The starting design is a nanobody modelled against a bacterial glyoxalase family protein, lying with its framework across target helix and loop residues and its CDR loops alongside. All structures and effects on binding are computed, not measured.

Target sequence: MKIDHIALYVKDLEVSKAFYETSFGAKSNELYHNPKTDLHTYFLSFDSGARLEIMWRPNLSERLDKIMNEGLIHLAFSVGSKEAVDALTQKIVNEGYVCFSPPRTTGDGYYESVILDPDGNMVEITI

Starting design: QVQLQESGGGLVQAGGSLRLSCAASGNTDSIYIVGWYRQAPGKEREFVAAIIGRSRLVYADSVKGRFTISRDNAKNTVYLQMNSLKPEDTAVYYCASNGGRYWGQGTQVTVSS

Computed backbone of the complex, before any changes:
Amino acid sequence: MKIDHIALYVKDLEVSKAFYETSFGAKSNELYHNPKTDLHTYFLSFDSGARLEIMWRPNLSERLDKIMNEGLIHLAFSVGSKEAVDALTQKIVNEGYVCFSPPRTTGDGYYESVILDPDGNMVEITI
Amino acid sequence: QVQLQESGGGLVQAGGSLRLSCAASGNTDSIYIVGWYRQAPGKEREFVAAIIGRSRLVYADSVKGRFTISRDNAKNTVYLQMNSLKPEDTAVYYCASNGGRYWGQGTQVTVSS
């Protein structure tokens, strides 16, 4: 078994698509539109591993944003090196995204940063 | 469709305070995240603080405890209260929304020793 994909509802589908394409090298399929529900989706593929599905539909509720909520907390991307972690984090900051935690070595020995995507989801950038 | 305008910059002595404002106009219902960034000459742009939704606050370590971000929804304005200013805080300060889709023009903050 493996994780095939993880899915997010997003506020603006094209904004989220562009974020993951420009920052993480995502490749998108064609837009899917379900005319019955008005659901719109993209699947975002990366060099390897699980895909990210981004979804939009009418009347989505605003998420109650606390960092320490139970549930899914973050996605993590392996970018290959400490230098790549530093460079990508700076690029994302230069583009006006939130840096929740700058690159650092964690207590359990990982080198990572945490940024927020356009919807405020935590995204780890790690080696 | 959204315009952001910073104000409140200026010259202040070390230890002083300034309050920056980021006023939003246009389709402000589309704004979810507002952040403050700064850039000193010859340096990379640095994240300072952000407000996400109505209440979630994020601060860079270098400003934590000295700066406070807040929002006045009636005025569509985000504030950055900067206390205990240091010469290292000298920079152009920018506000941005929706991950940099909308940027202000910047306001200069100069902290003299």

Numbering is sequential along each chain, not an antibody scheme. Binder Tyr37, Phe47, Ala50, Val58 and Trp103 cover the target stretch from Gly96 to Phe100, while binder Tyr32 and Arg56 reach target Asp65. Each variant makes swaps in the parent, the best binder so far.

What happens when Arg56 goes to Met in CDR2 and Gly99 to Gln in CDR3?

Prediction: The pair is predicted to be neutral. Met56 gives up a salt bridge to target Asp65 but avoids the like charge of target Arg63 and reaches target Phe100. Gln99 rests against target Tyr97 and Pro118. Gains and losses may cancel, and the parent stays.

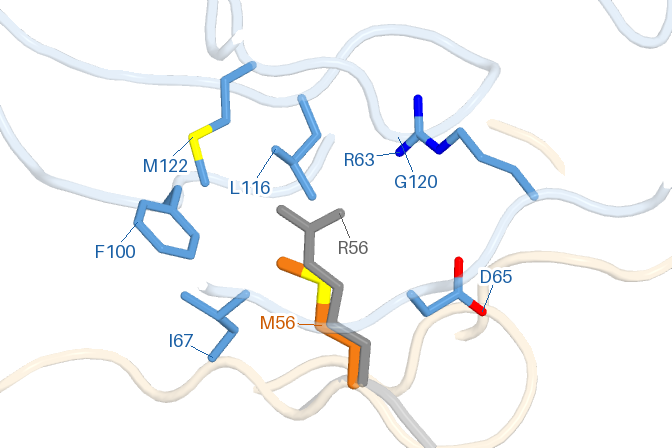
Arg56 to Met, with the old side chain gray, the new one orange and target residues, including Arg63, Asp65 and Phe100, blue. Only one of the repeated predictions is pictured each time, with dashes for its possible hydrogen bonds; the description keeps to bonds found in a majority of the models.

How does Tyr32 to Asn in CDR1 fare?

Prediction: Predicted binding is about unchanged. Tyrosine lies against target Lys11, Glu62 and Asp119 and hydrogen-bonds to target Asp65, whereas asparagine only grazes the surface. The ring's contacts apparently add little.

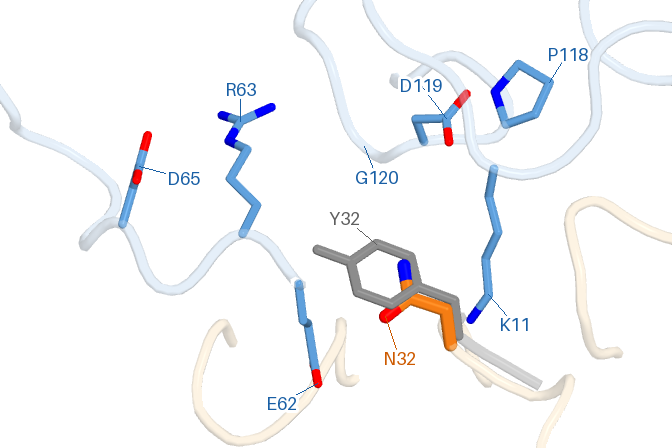
Tyr32 to Asn near target Lys11, Glu62 and Asp119.

What does Arg56 to Gln do?

Prediction: This variant is expected to be a stronger binder and becomes the parent. Gln56 trades the salt bridge to target Asp65 and a bond to the target Gly120 backbone for a hydrogen bond to the target Lys66 backbone. An uncharged amide may suit this spot by bonding without repelling target Arg63.

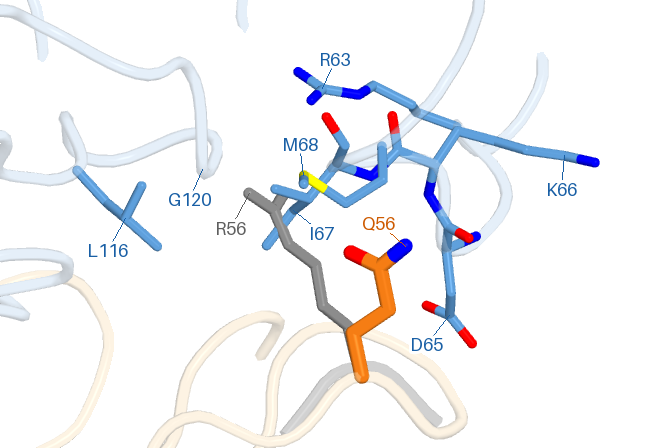
Arg56 to Gln among target Arg63, Asp65, Lys66 and Ile67.

What follows from Ser55 to Gly in CDR2?

Prediction: The swap is predicted to be neutral and is not kept. Neither residue holds a steady contact, though neighbouring binder Arg54 exchanges its salt bridge to target Glu62 for contact with target Leu64.

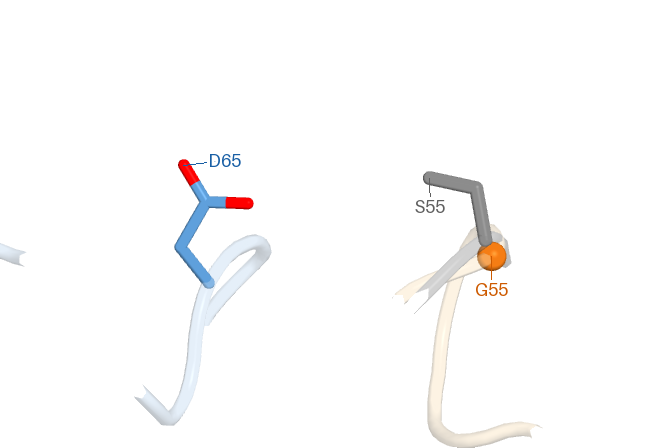
Ser55 to Gly beside target Asp65.

How does Ile33 to Asn in CDR1 compare with the parent?

Prediction: Predicted binding is weaker. Isoleucine only brushes the target, and asparagine adds a hydrogen bond to the target Pro118 backbone, but binder Tyr32 loses contact with target Asp119. The hydrophobic side chain may help position CDR1.

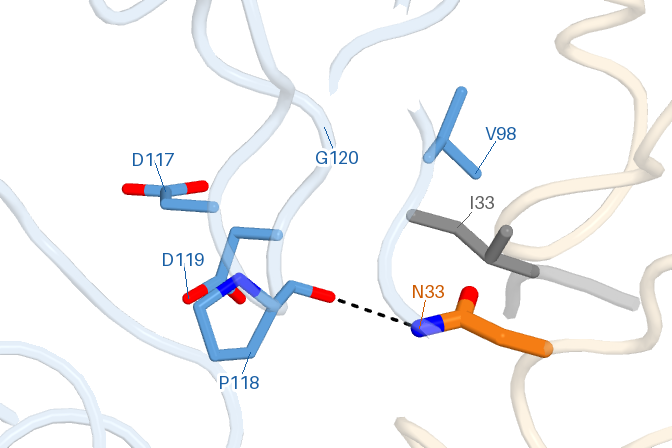
Ile33 to Asn near target Val98, Pro118 and Asp119.

What is the effect of Gly53 to Ala in CDR2?

Prediction: It is expected to hurt. Glycine has no lasting contact, alanine merely skims target Glu62, and binder Arg54 loses its salt bridge to that residue. The loop may need backbone angles that glycine adopts most easily.

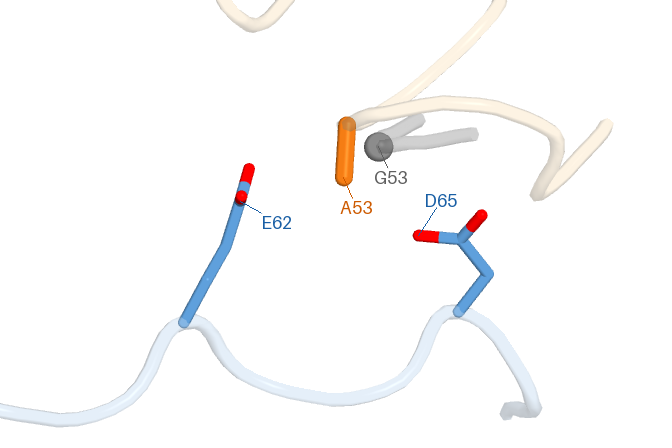
Gly53 to Ala near target Glu62 and Asp65.

What about Gly53 to Tyr together with Gly100 to Gln in CDR3?

Prediction: This is a large predicted loss. Tyr53 reaches target Arg63 and Leu64, but position 100 loses its backbone hydrogen bond to target Gly96. The nanobody shifts, and its Tyr37 no longer packs against target Tyr97. Either swap could be responsible.

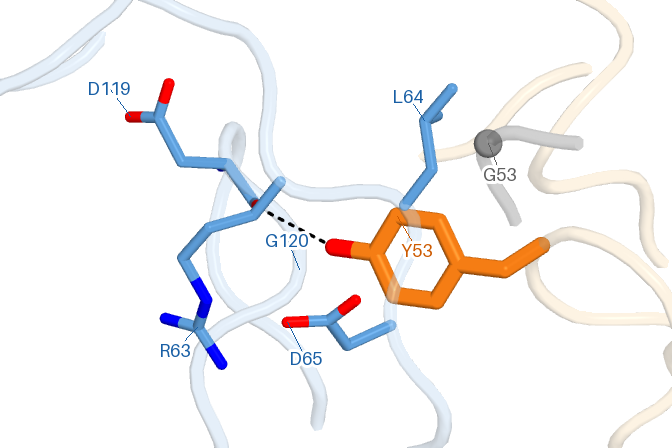
Gly53 to Tyr beside target Arg63, Leu64 and Asp65.

How does Gly99 to Glu fare?

Prediction: The variant is expected to be a much weaker binder. Glu99 keeps the backbone hydrogen bond to target Tyr97 and adds packing there and on target Pro118, so the contacts do not explain the result.

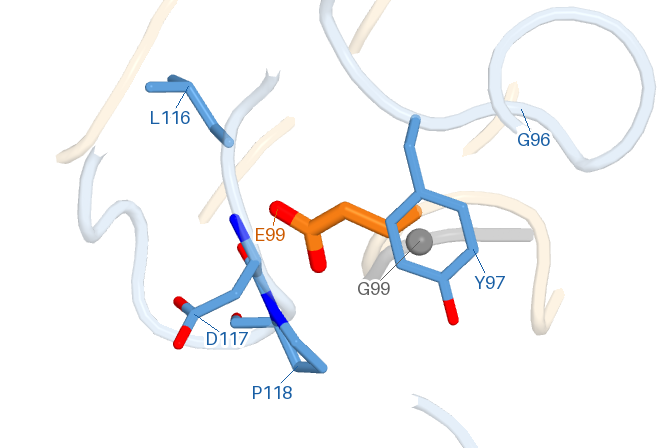
Gly99 to Glu near target Tyr97, Asp117 and Pro118.

What comes of combining Ser55 to Gly with Gly99 to Arg?

Prediction: The pair is predicted to be strongly deleterious. The nanobody cannot be placed reliably, so its new contacts are unknown. Since Ser55 to Gly alone is neutral in this parent, Arg99 is the likelier cause.

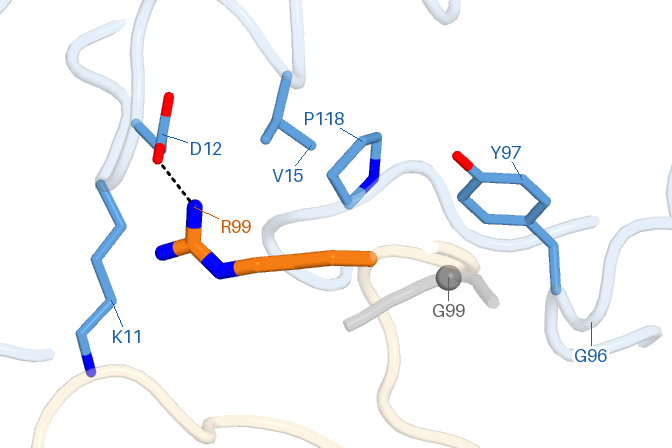
Gly99 to Arg with target Lys11, Asp12, Tyr97 and Pro118.

What happens with Tyr32 to Arg plus Val58 to Ile in CDR2?

Prediction: Predicted binding is stronger, and both swaps carry forward. Tyrosine's contacts with target Lys11 and Asp119 give way to hydrogen bonds from Arg32 to the backbone of target Leu64 and Asp119, despite the like charge of target Arg63 nearby. Ile58 covers target Val98 and Phe100 as valine does, perhaps more fully. This variant does not separate the two contributions.

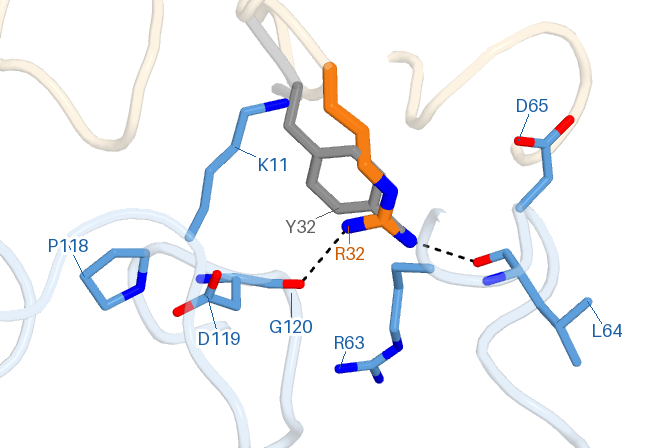
Tyr32 to Arg among target Arg63, Leu64 and Asp119.

What do Leu57 to Glu in CDR2 and Gly100 to Val do together?

Prediction: They are expected to help, giving a new parent. Position 57 has no steady contact before or after. Where glycine now only grazes the target, Val100 rests on target Glu95 and bonds with it backbone to backbone. Binder Asn98 and Gly99 also gain hydrogen bonds, though binder Arg101 loses its salt bridge to target Asp12. CDR3 may be better seated, but neither swap is tested alone.

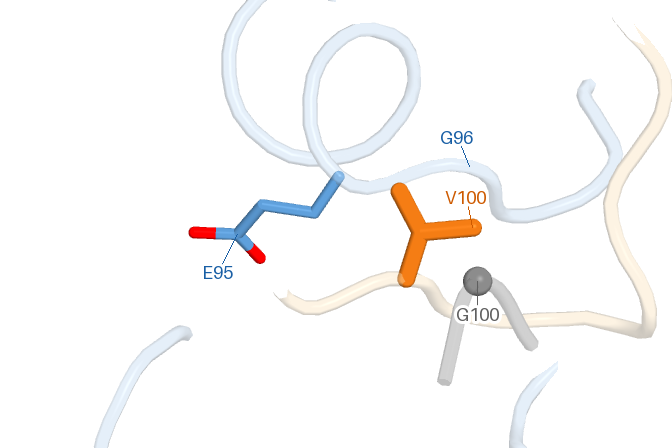
Gly100 to Val beside target Glu95 and Gly96.

How does Gly99 to Val affect this parent?

Prediction: Predicted binding is much weaker. Glycine's backbone bond to target Gly96 disappears, valine finds no stable partner, and binder Asn98 leaves target Tyr97. Branching close to the backbone may distort the loop.

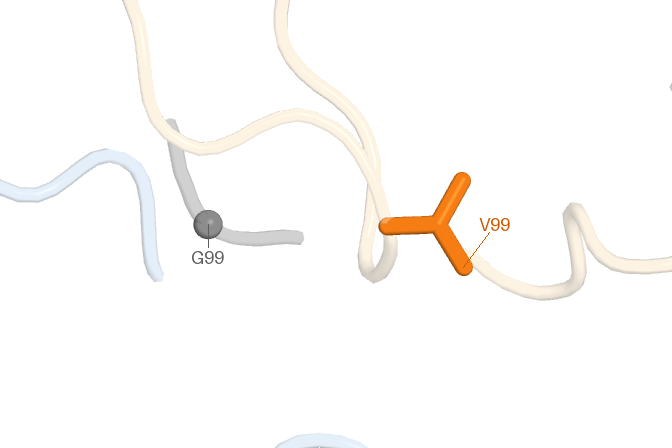
Gly99 to Val, with the old binder laid onto the new pose and no target residue close enough to draw.

What results from Arg32 to Asn with Ala50 to Ile in CDR2?

Prediction: The result is a large predicted loss, with no dependable placement on the target. The swaps remove arginine's hydrogen-bonding reach and add bulk where alanine meets target Val98. Crowding is plausible, but the effects cannot be separated.

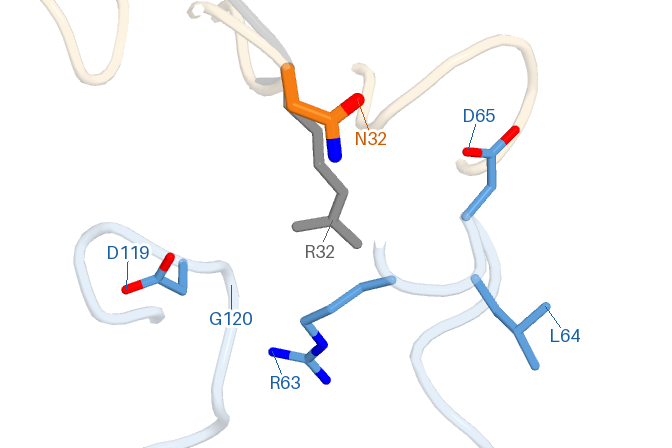
Arg32 to Asn, laid onto the earlier design's pose, near target Arg63, Leu64 and Asp119.

What does changing Ile58 to Val do?

Prediction: This reversal is predicted to be deleterious. Valine keeps target Phe100 but loses target Val98, and binder Gln56 loses contacts along target Asp65 to Ile67. Isoleucine's extra carbon seems to fill the hydrophobic patch and steady CDR2.

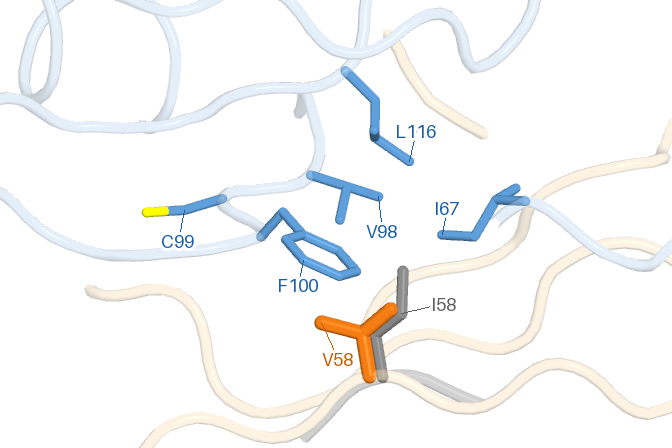
Ile58 to Val near target Ile67, Val98 and Phe100.

How does Gly53 to Glu fare?

Prediction: It is expected to hurt greatly. Glycine sits just within reach of target Asp65, and the variant has no reliable pose. Charge repulsion may contribute, although the alanine result suggests that even a small side chain is unwelcome.

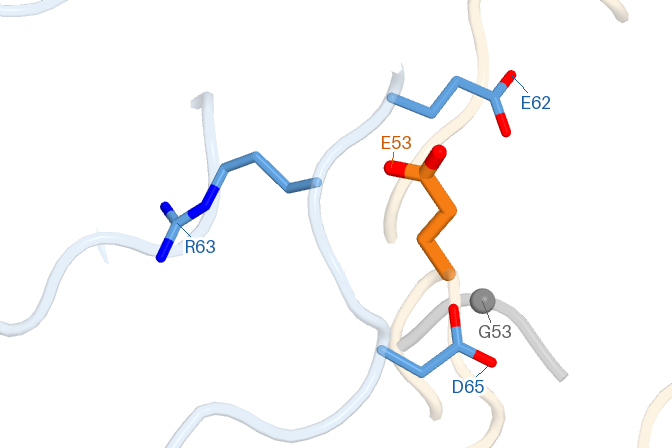
Gly53 to Glu, laid onto the earlier design's pose, near target Glu62, Arg63 and Asp65.

What about Arg32 to Tyr alongside Asn98 to Trp in CDR3?

Prediction: This variant is expected to be a far weaker binder. Tyr32 lacks arginine's bonds to the target backbone. Trp98 still contacts target Tyr97 but loses asparagine's bonds to the backbone of target Asp117 and Pro118. Aromatic bulk seems a poor substitute for these bonds, though each swap's share is unknown.

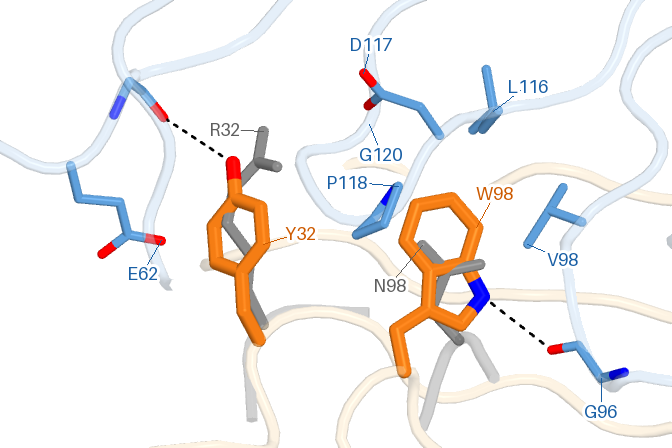
Asn98 to Trp and Arg32 to Tyr, with target Arg63, Asp117 and Pro118.

What follows from Ser55 to Lys with Ile58 to Val?

Prediction: Predicted binding is weaker. Lysine loses serine's hydrogen bond to target Asp65. Val58 retains both hydrophobic partners here, yet binder Gln56 again loses its bond to target Ile67. Valine alone also gives a predicted loss, so lysine need not be the cause.

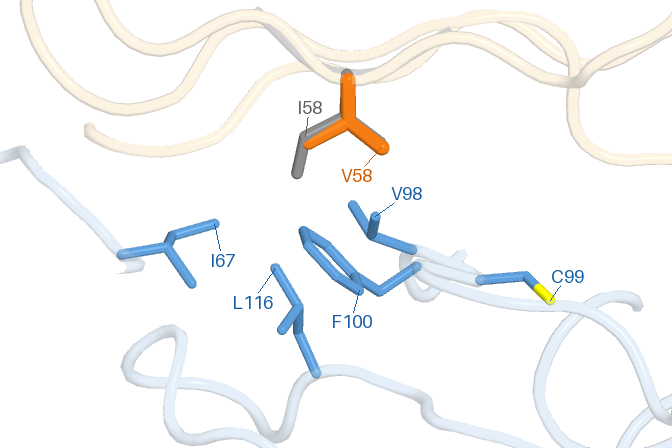
Ile58 to Val beside target Val98, Cys99 and Phe100.

What is the effect of Ser30 to Gly in CDR1?

Prediction: It is expected to make little difference, and the parent stays. Both residues only brush target Lys11, suggesting a peripheral position.

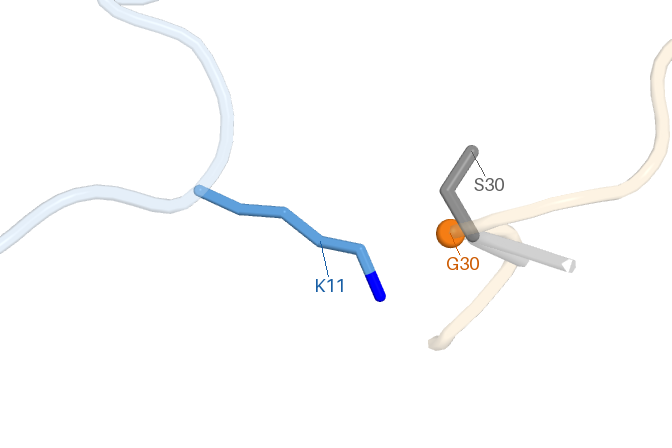
Ser30 to Gly near target Lys11.

How do Arg54 to Gln in CDR2 and Gly99 to Leu fare together?

Prediction: They are predicted to be neutral and are not kept. Gln54 preserves the bond to target Asp65, which comes from the binder's backbone. Leu99 loses the bond to target Gly96, and binder Val100 its bond to target Glu95, while binder Arg101 gains contact with target Tyr97. The contacts do not clearly explain why this pair is tolerated when Val99 is not.

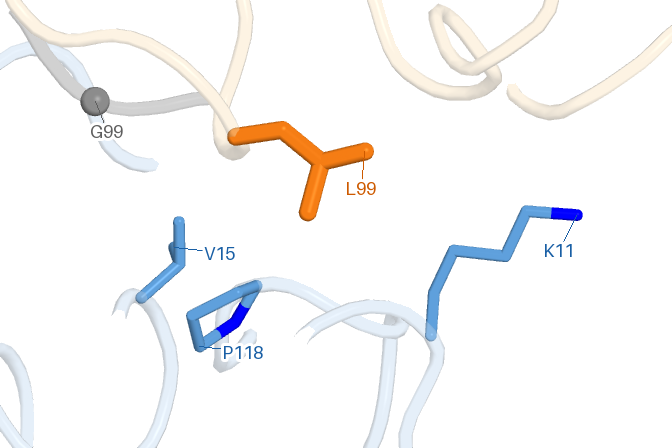
Gly99 to Leu, with the old binder laid onto the new pose, near target Lys11, Val15 and Pro118.

The best design overall carries Tyr32 to Arg, Arg56 to Gln, Leu57 to Glu, Val58 to Ile and Gly100 to Val. It is expected to be a much stronger binder than the starting design, and its interface is modelled with confidence.

Final design: QVQLQESGGGLVQAGGSLRLSCAASGNTDSIRIVGWYRQAPGKEREFVAAIIGRSQEIYADSVKGRFTISRDNAKNTVYLQMNSLKPEDTAVYYCASNGVRYWGQGTQVTVSS

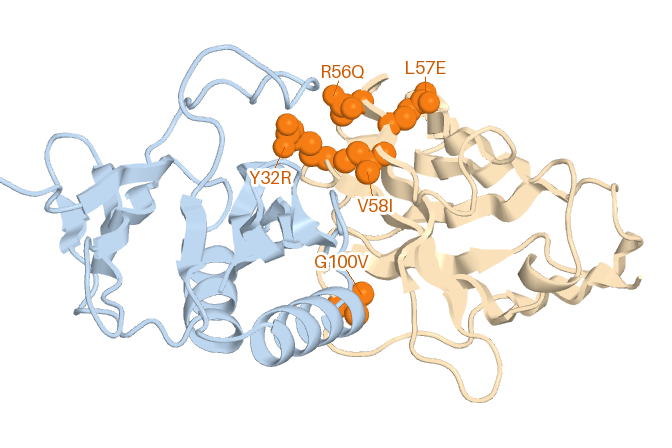
The final complex, with the target pale blue, the binder pale orange and side chains that differ from the start as orange spheres.

Against this target, the predictions favor hydrophobic cover for target Gly96 to Phe100, surrounded by hydrogen bonds to exposed target backbone. The cover comes from binder Tyr37, Phe47 and Trp103, which are never varied, along with a small Ala50 and isoleucine in preference to valine at 58. Around it, the predictions favor an uncharged amide at binder position 56, reaching the target loop from Asp65 to Ile67. Binder Arg32, Asn98 and Val100 also bond to target backbone, though their support comes only from paired swaps.

The predictions argue against replacing binder Gly53, putting asparagine in place of Ile33, or pairing aromatics at 32 and 98. Glycine is the safest choice at binder position 99, where glutamate, valine and probably arginine bring large predicted losses, although glutamine and leucine are tolerated in paired swaps.